# Side-chain edits to a helical minibinder against RecU

A phenylalanine on a loop, next to a proline and a glycine, marked this site on the Holliday junction resolvase RecU from *Mycoplasmopsis pulmonis*. Alongside it ran a helical surface of aromatic, polar and charged side chains.

Target sequence: MIKKNRGMFLEKVINQSIDFYNLNDLALFEKKATPKVSKTSGVIIHKKSTVDYIGIYQGIFIAFEAKSFSGKNFSLSNIKNHQHEYLEKINKHKGLGFYFFFHEDEEKFYLMESKKLNNLTKKSISIEQIKKNALQIELSFPGIVDFLPWVKSLINN

Starting binder, 64 residues: MPRKTLEELQAEYEEIRRAAEREHDREWDARGDPDPAERREARFRLLNRLLDPWGEAYRAWQAQ

Here is the predicted structure of the unmutated complex.
Amino acid sequence: MIKKNRGMFLEKVINQSIDFYNLNDLALFEKKATPKVSKTSGVIIHKKSTVDYIGIYQGIFIAFEAKSFSGKNFSLSNIKNHQHEYLEKINKHKGLGFYFFFHEDEEKFYLMESKKLNNLTKKSISIEQIKKNALQIELSFPGIVDFLPWVKSLINN
Amino acid sequence: MPRKTLEELQAEYEEIRRAAEREHDREWDARGDPDPAERREARFRLLNRLLDPWGEAYRAWQAQ
Repeated sequence: MIKKNRGMFLEKVINQSIDFYNLNDLALFEKKATPKVSKTSGVIIHKKSTVDYIGIYQGIFIAFEAKSFSGKNFSLSNIKNHQHEYLEKINKHKGLGFYFFFHEDEEKFYLMESKKLNNLTKKSISIEQIKKNALQIELSFPGIVDFLPWVKSLINN
Repeated sequence: MPRKTLEELQAEYEEIRRAAEREHDREWDARGDPDPAERREARFRLLNRLLDPWGEAYRAWQAQ
């Protein structure tokens, strides 16, 4: 049985949020296309994906990866090395890389700079550790998570 | 002909959302021995459904 409603909620929220920004000329964001080969022949090519979303806001290049999870821990195996490395390269070049977490049990969103994962030595990060290192943020009218004020606070500091 | 302010529109749709969530919770709280996975799936079905009216209302207001 496919559980579409749970798996698509975060993507729908983010897509509405970036559409809101694009439509109102507040920023320019897009969901990146992933050049992956389908499973038609049973051949899977893993490379070429960077991150889910990129954009520009007030001259700053922004990239983020969206992750939904449930339970007490988020497994870091759900973040591919090249995804994290891309976000860190963005940070190195004065951009902003982050993770957009959705914790299904709480129905809450967390925005966490990707650099916060660089100090972890374990295979997972707990929801408690995410709360200590991230901004908790709510869904708001008109059906978005308004993440640009948080981004602005980071680039102005 | 006066039109709703953005603040009035926001308050109306927040109340619509809260009312739908209260009704959803009432229905599921009243069920005997609900499967937690079924309740969770129904919850996300509601959340996905509630996103569309907000965006539609805002775009209609903006186009006036």

All structures and outcomes here were computed rather than measured, and real binding may differ.

The binder's first helix lay against the target's loop phenylalanine, Phe141. Its second helix followed the target from Asn5 to Asn24, also meeting that loop and an acidic patch at Glu104, Asp105 and Glu107. Each round edited the best binder so far, the incumbent.

## Round 1: Glu41→Asp, Leu47→Met, Leu51→Met and Arg59→Ile

On the binder's second helix, Glu41 had hydrogen-bonded to target Asn5, Leu47 had rested on target Phe9 and Glu107, and Arg59 had grazed target Leu23. Leu51 had sat among the target's Phe9, Lys12, Val13, Leu139 and Gly143.

The variant came out far behind in the prediction and was dropped. It could not be placed reliably on the target, so neither the contacts nor any single edit explained the loss.

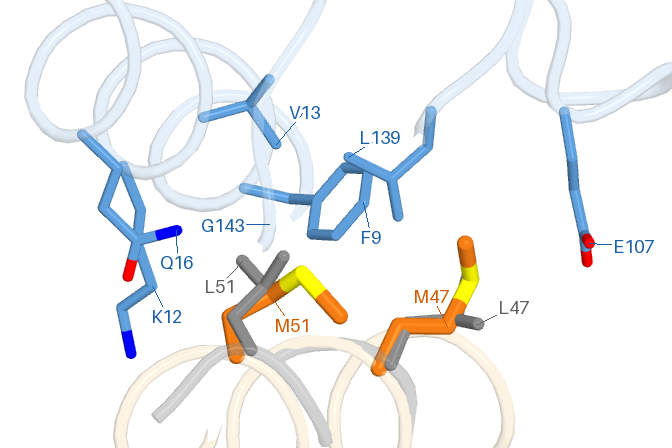
Leu51→Met and Leu47→Met near target Phe9, Val13, Glu107 and Leu139, with old side chains gray, new ones orange and target residues blue. In every panel, a dashed line is a polar contact in that particular model; some don't hold up in repeat predictions, and the text doesn't count them.

## Round 2: Gln62→Arg

Near the end of the second helix, Gln62 had made a hydrogen bond to target Asn24. With arginine there, the modelled interaction got stronger, and the edit was kept.

Arg62 retained that bond, lay against target Leu23 and hydrogen-bonded to its backbone. The longer side chain probably helped by reaching a backbone carbonyl that glutamine had left unused.

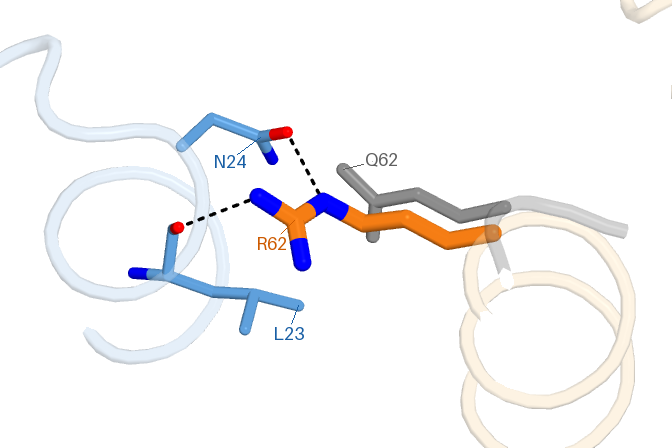
Gln62→Arg beside target Leu23 and Asn24.

## Round 3: Leu51→Pro

This edit replaced the leucine lodged between the target's helix, at Phe9, Lys12 and Val13, and its loop, at Leu139 and Gly143. It was expected to reduce affinity sharply, and the incumbent stayed.

No dependable binding arrangement emerged. Proline lacks the backbone NH that a helix uses for hydrogen bonding, so it likely distorted the second helix while also removing central packing.

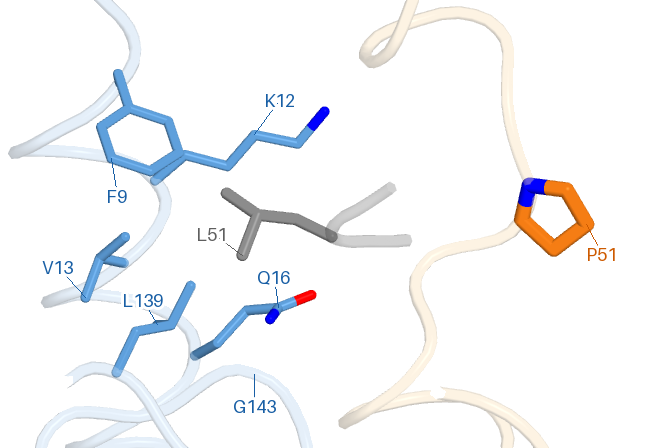
Leu51→Pro, laid onto the earlier design's pose, among target Phe9, Lys12, Val13 and Leu139.

## Round 4: Tyr13→Ala and Trp54→Met

Tyr13, on the first helix, had leaned on target Phe141, while Trp54, on the second, had covered the target loop from Leu139 to Gly143. The pair came out ahead in the prediction and entered the incumbent.

Ala13 still touched target Phe141, and Met54 kept target Phe141, Pro142 and Gly143. Elsewhere, binder Arg40 gained a salt bridge to target Glu104. Smaller side chains may have let the loop settle more comfortably, though neither edit was tested alone.

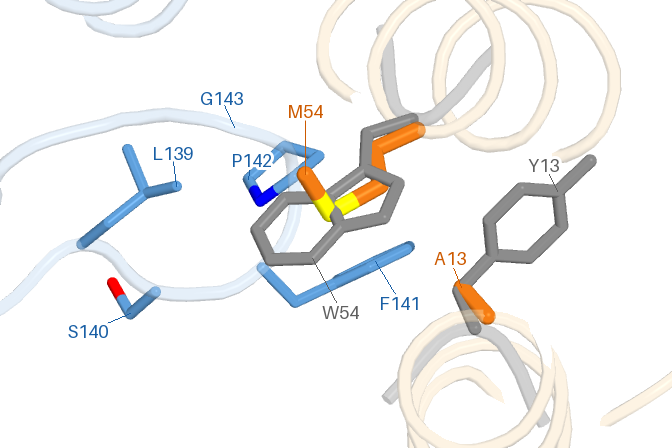
Trp54→Met and Tyr13→Ala around target residues Leu139 to Gly143.

## Round 5: Leu9→Ala

Leu9, on the first helix, had pressed against target Phe141. Shortening it made the modelled interaction weaker, so leucine remained.

Ala9 hardly reached the ring. Binder Leu6 picked up contact with it, while binder Arg43 lost its packing against target Glu107. Alanine seemed too small to supply the nonpolar surface that leucine had offered.

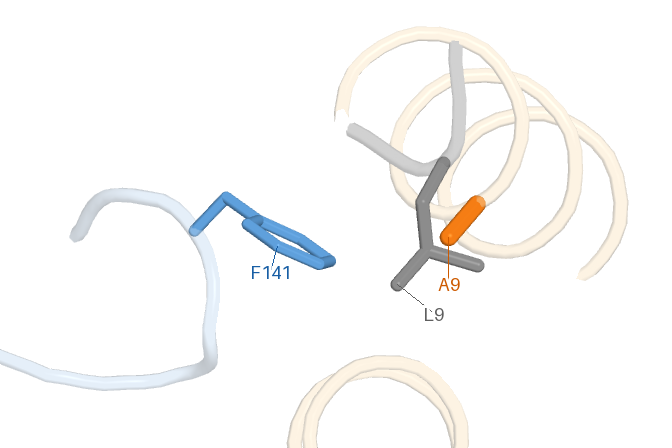
Leu9→Ala next to target Phe141.

## Round 6: Leu9→Phe

The same leucine against target Phe141 was next exchanged for an aromatic residue. Predicted binding fell steeply, and the edit was discarded.

The binder's placement was too uncertain to read contacts from. A rigid ring may have crowded target Phe141, which together with the alanine result suggested a position suited to a medium-sized aliphatic side chain.

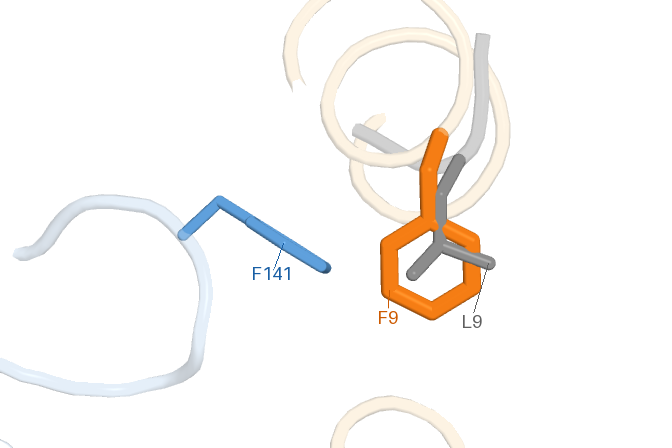
Leu9→Phe, laid onto the earlier design's pose, beside target Phe141.

## Round 7: Tyr58→Trp

On the second helix, Tyr58 had nestled against target Phe20, Phe141 and Pro142 and hydrogen-bonded to target Asn24. The modelled interaction became much weaker, leaving the incumbent in place.

Trp58 kept the nonpolar partners but lost the hydrogen bond. The missing hydroxyl was a plausible cause, perhaps compounded by an awkward fit of the larger ring.

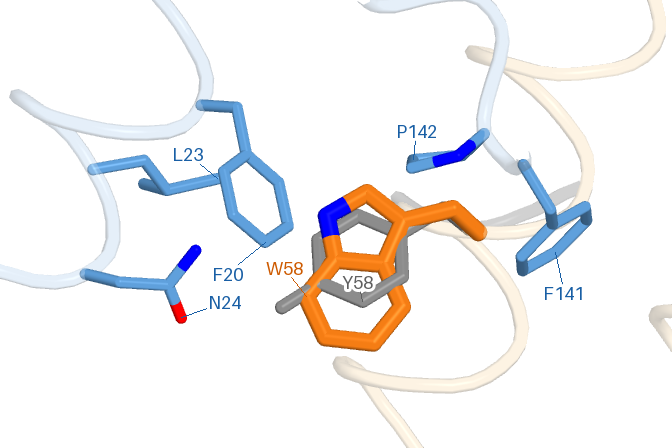
Tyr58→Trp among target Phe20, Asn24, Phe141 and Pro142.

## Round 8: Arg17→Trp

Arg17, on the first helix, had made no lasting contact with the target. Tryptophan was expected to enhance affinity and was carried forward.

Trp17 reached target Leu139, probably extending the hydrophobic cover over the loop. Binder Leu6 and Glu41 gained packing against target Phe141 and Asn5, respectively. Binder Arg40 lost its salt bridge to target Glu104, and binder Leu47 its contact with target Glu107.

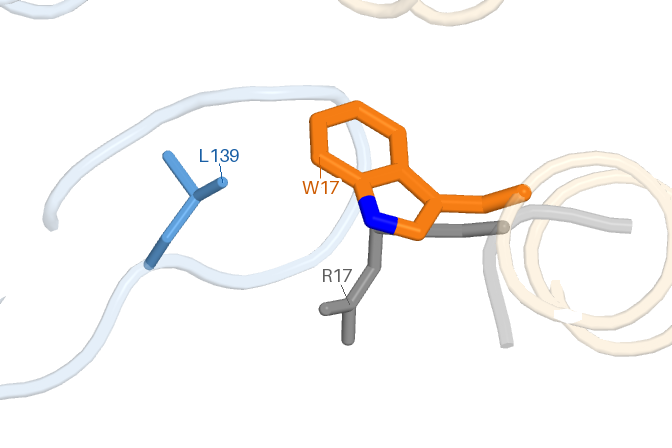
Arg17→Trp beside target Leu139.

## Round 9: Gln10→Arg

Gln10 had flanked target Phe141 from the first helix. The variant finished about level in the prediction and was not adopted.

Arg10 lay against the same ring. Both side chains have a nonpolar stem, which may have mattered more here than the group at the tip.

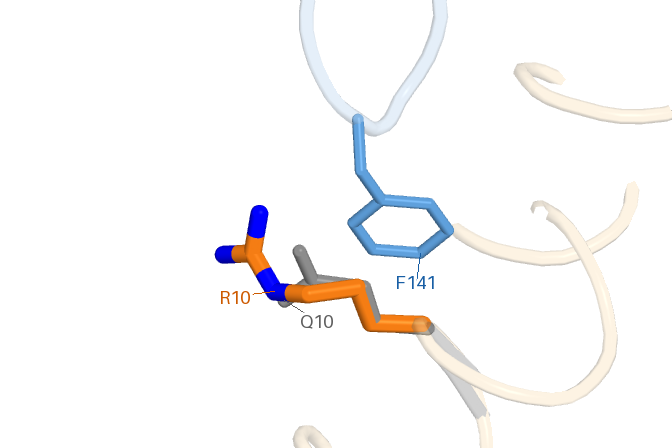
Gln10→Arg alongside target Phe141.

## Round 10: Glu56→Asn

Glu56, on the second helix, had lacked a steady partner on the target. Predicted affinity was essentially unchanged, and glutamate stayed.

Asn56 found no partner either, so the charge removed was probably too far from the interface to matter.

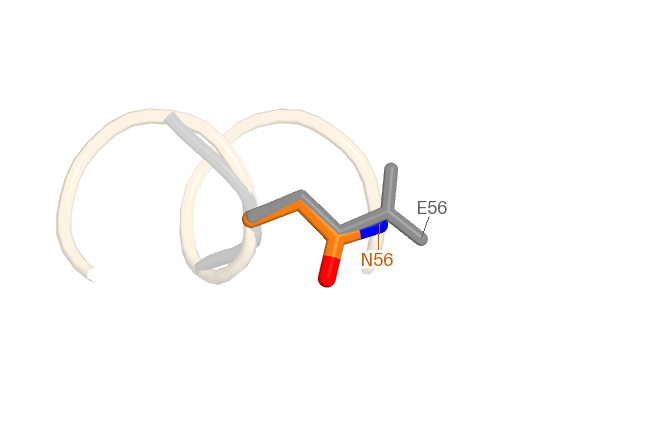
Glu56→Asn, with no target residue close enough to be drawn.

## Round 11: Leu9→Ser, Arg40→Asp, Arg43→Gln and Asn48→Trp

Leu9 had touched target Phe141. Arg40, close to the like-charged target Arg6, had formed a salt bridge with target Asp105, and Arg43 another with target Glu107. Asn48 had lain against target Met8 and Phe9, with backbone-involving hydrogen bonds to target Asn5, Phe9 and Lys12.

Together the edits were expected to reduce affinity greatly, and none was kept. No trustworthy complex was obtained. Lost packing, broken salt bridges or a bulky ring against the target's helix could each have contributed.

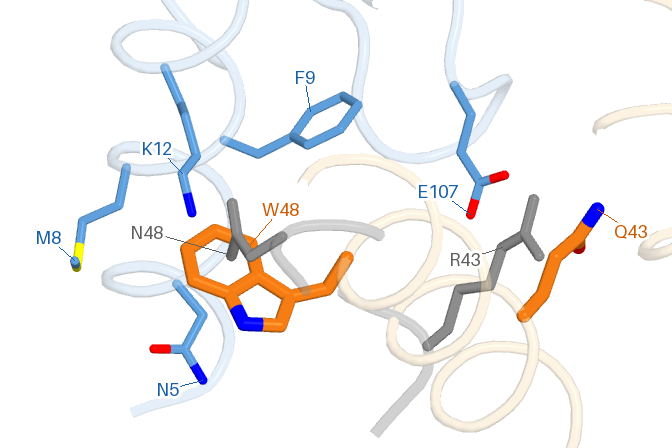
Asn48→Trp and Arg43→Gln near target Asn5, Met8, Phe9, Lys12 and Glu107.

## Round 12: Ala37→Glu, Phe44→Tyr, Leu47→Met and Gly55→Ala

Along the second helix, Ala37 had made no stable contact, while Phe44 had sat among target Asn5, Arg6, Phe9, Phe102, Glu104 and Glu107. Leu47 had touched target Phe9, and Gly55 had skimmed target Gln16 and Pro142. The modelled interaction grew stronger, making this variant the incumbent.

Glu37 formed a salt bridge with target Arg6, as did binder Glu41. Tyr44 kept most of the old packing and hydrogen-bonded to the backbone of target Glu104, as binder Arg40 now also did. Met47 reached target Glu107. Ala55 added no contact but may have steadied the helix. Better polar pairing plausibly helped, although the credit could not be divided among the edits.

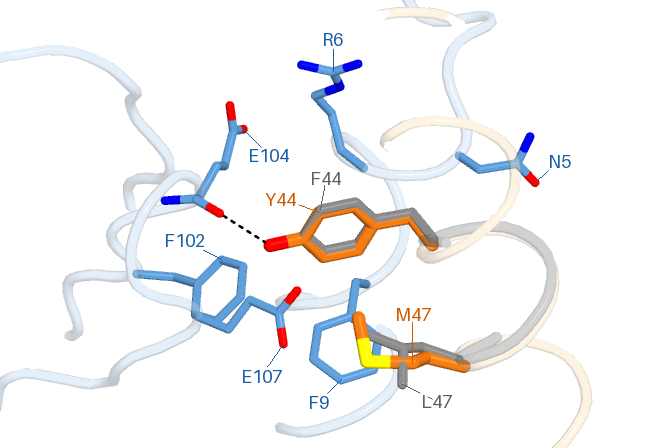
Phe44→Tyr and Leu47→Met among target Arg6, Phe9, Phe102, Glu104 and Glu107.

## Round 13: Arg40→Glu, Leu51→Met, Ala55→Tyr and Arg62→Ile

Arg40 had lain against target Arg6 and bonded to the backbone of target Glu104. Leu51 had bridged the target's helix and loop, Ala55 had brushed target Gln16 and Pro142, and Arg62 had hydrogen-bonded to target Leu23 and Asn24. The prediction was roughly a tie, so the incumbent held.

Glu40 formed a salt bridge with target Arg6 but sat near the like-charged target Asp105. Met51 kept leucine's partners. Tyr55 packed against target Gln16, Asp19, Phe20 and Pro142, hydrogen-bonding to Asp19 and the Phe20 backbone, whereas Ile62 retained only packing against target Leu23. Gains and losses may have cancelled.

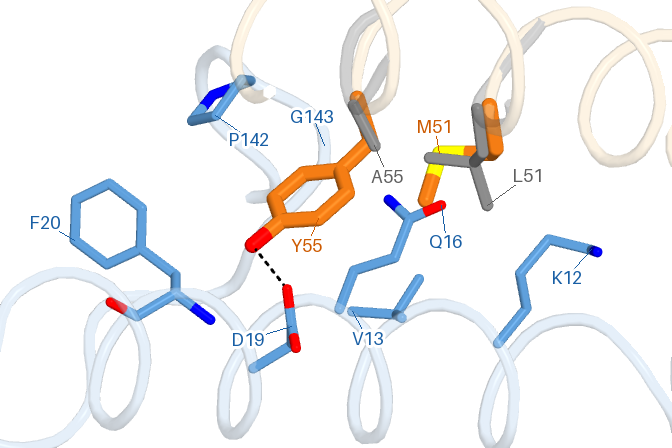
Leu51→Met and Ala55→Tyr near target Val13, Gln16, Asp19, Phe20 and Pro142.

## Round 14: Glu14→Val

Glu14, on the first helix, had only grazed target Phe141. Valine left the modelled interaction about as strong as before and was not retained.

Val14 had no persistent target contact, suggesting a peripheral position. A new hydrogen bond from binder Glu41 to the backbone of target Lys4 brought no evident benefit.

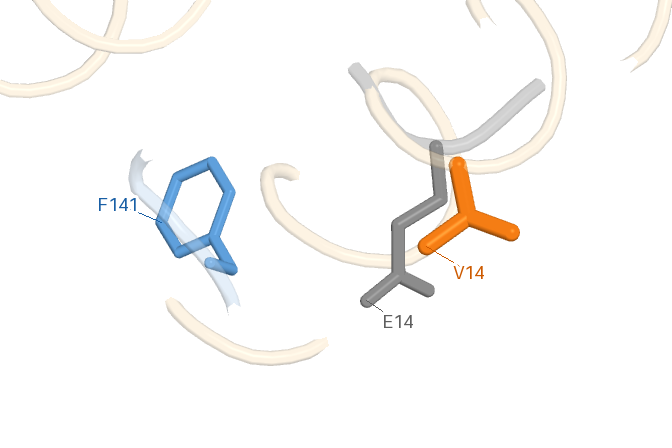
Glu14→Val near target Phe141.

## Round 15: Asp52→Glu

On the second helix, Asp52 had formed a salt bridge with target Lys12. The longer acid came out neither clearly ahead nor behind in the prediction, and aspartate stayed.

The salt bridge disappeared, while Glu52 and binder Leu51 gained backbone hydrogen bonds with target Gln16. Either these compensated or the bridge had contributed little.

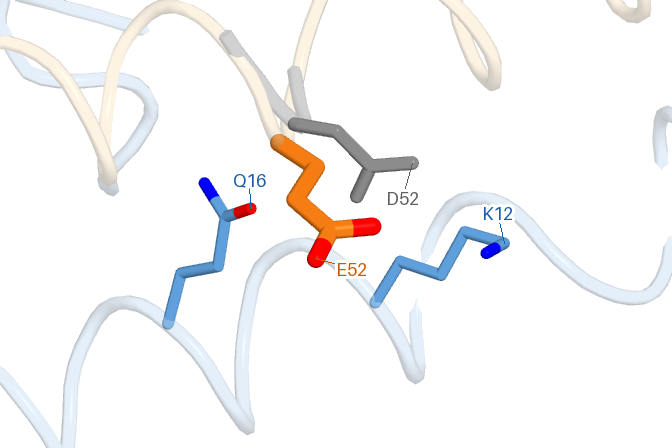
Asp52→Glu with target Lys12 and Gln16.

## Round 16: Tyr58→Thr

Tyr58 had by now packed against target Phe20, Leu23, Phe141 and Pro142, still hydrogen-bonding to target Asn24. Threonine put the design far behind in the prediction and was rejected.

Thr58 made only glancing contact with target Phe20 and Pro142. Binder Leu9 shifted from target Phe141 to Pro142, binder Leu51 lost target Leu139, and binder Arg62 lost its bond to target Asn24. Taken with the tryptophan result, this suggested that tyrosine's ring and hydroxyl together anchored this end of the interface.

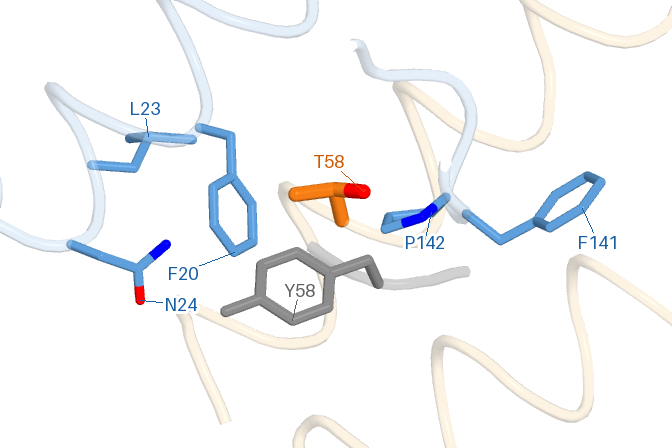
Tyr58→Thr among target Phe20, Leu23, Asn24, Phe141 and Pro142.

## The final design

The best design was the incumbent from round 12, which came out far ahead of the start in the prediction. It carried Tyr13→Ala, Arg17→Trp, Ala37→Glu, Phe44→Tyr, Leu47→Met, Trp54→Met, Gly55→Ala and Gln62→Arg.

Final sequence: MPRKTLEELQAEAEEIWRAAEREHDREWDARGDPDPEERREARYRLMNRLLDPMAEAYRAWRAQ

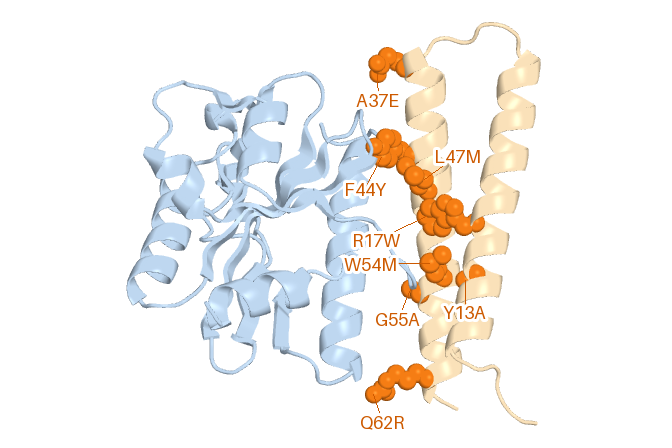
The whole final complex, with the target pale blue, the binder pale orange and side chains that differ from the start as orange spheres.

## What this target wanted from a binder

The predictions favored closely fitted nonpolar cover for the target's Phe141 loop, with leucine at binder position 9 and tryptophan at 17 reaching target Leu139. The smaller Ala13 and Met54 were favored as a pair. Binder Leu51 joined the target's loop and helix, and methionine kept those contacts in one combination.

Around target Phe20, Leu23 and Asn24, the predictions favored binder Tyr58 and Arg62, each combining packing with hydrogen bonding. Toward target Arg6, Phe9 and the acidic patch, they favored a set that included binder Glu37, Tyr44 and Met47, with Arg43 and Asn48 left in place.

Binder positions 10, 14, 52 and 56 tolerated the substitutions tried. The edits to avoid, by these predictions, were proline at 51, alanine or phenylalanine at 9, and tryptophan or threonine in place of Tyr58.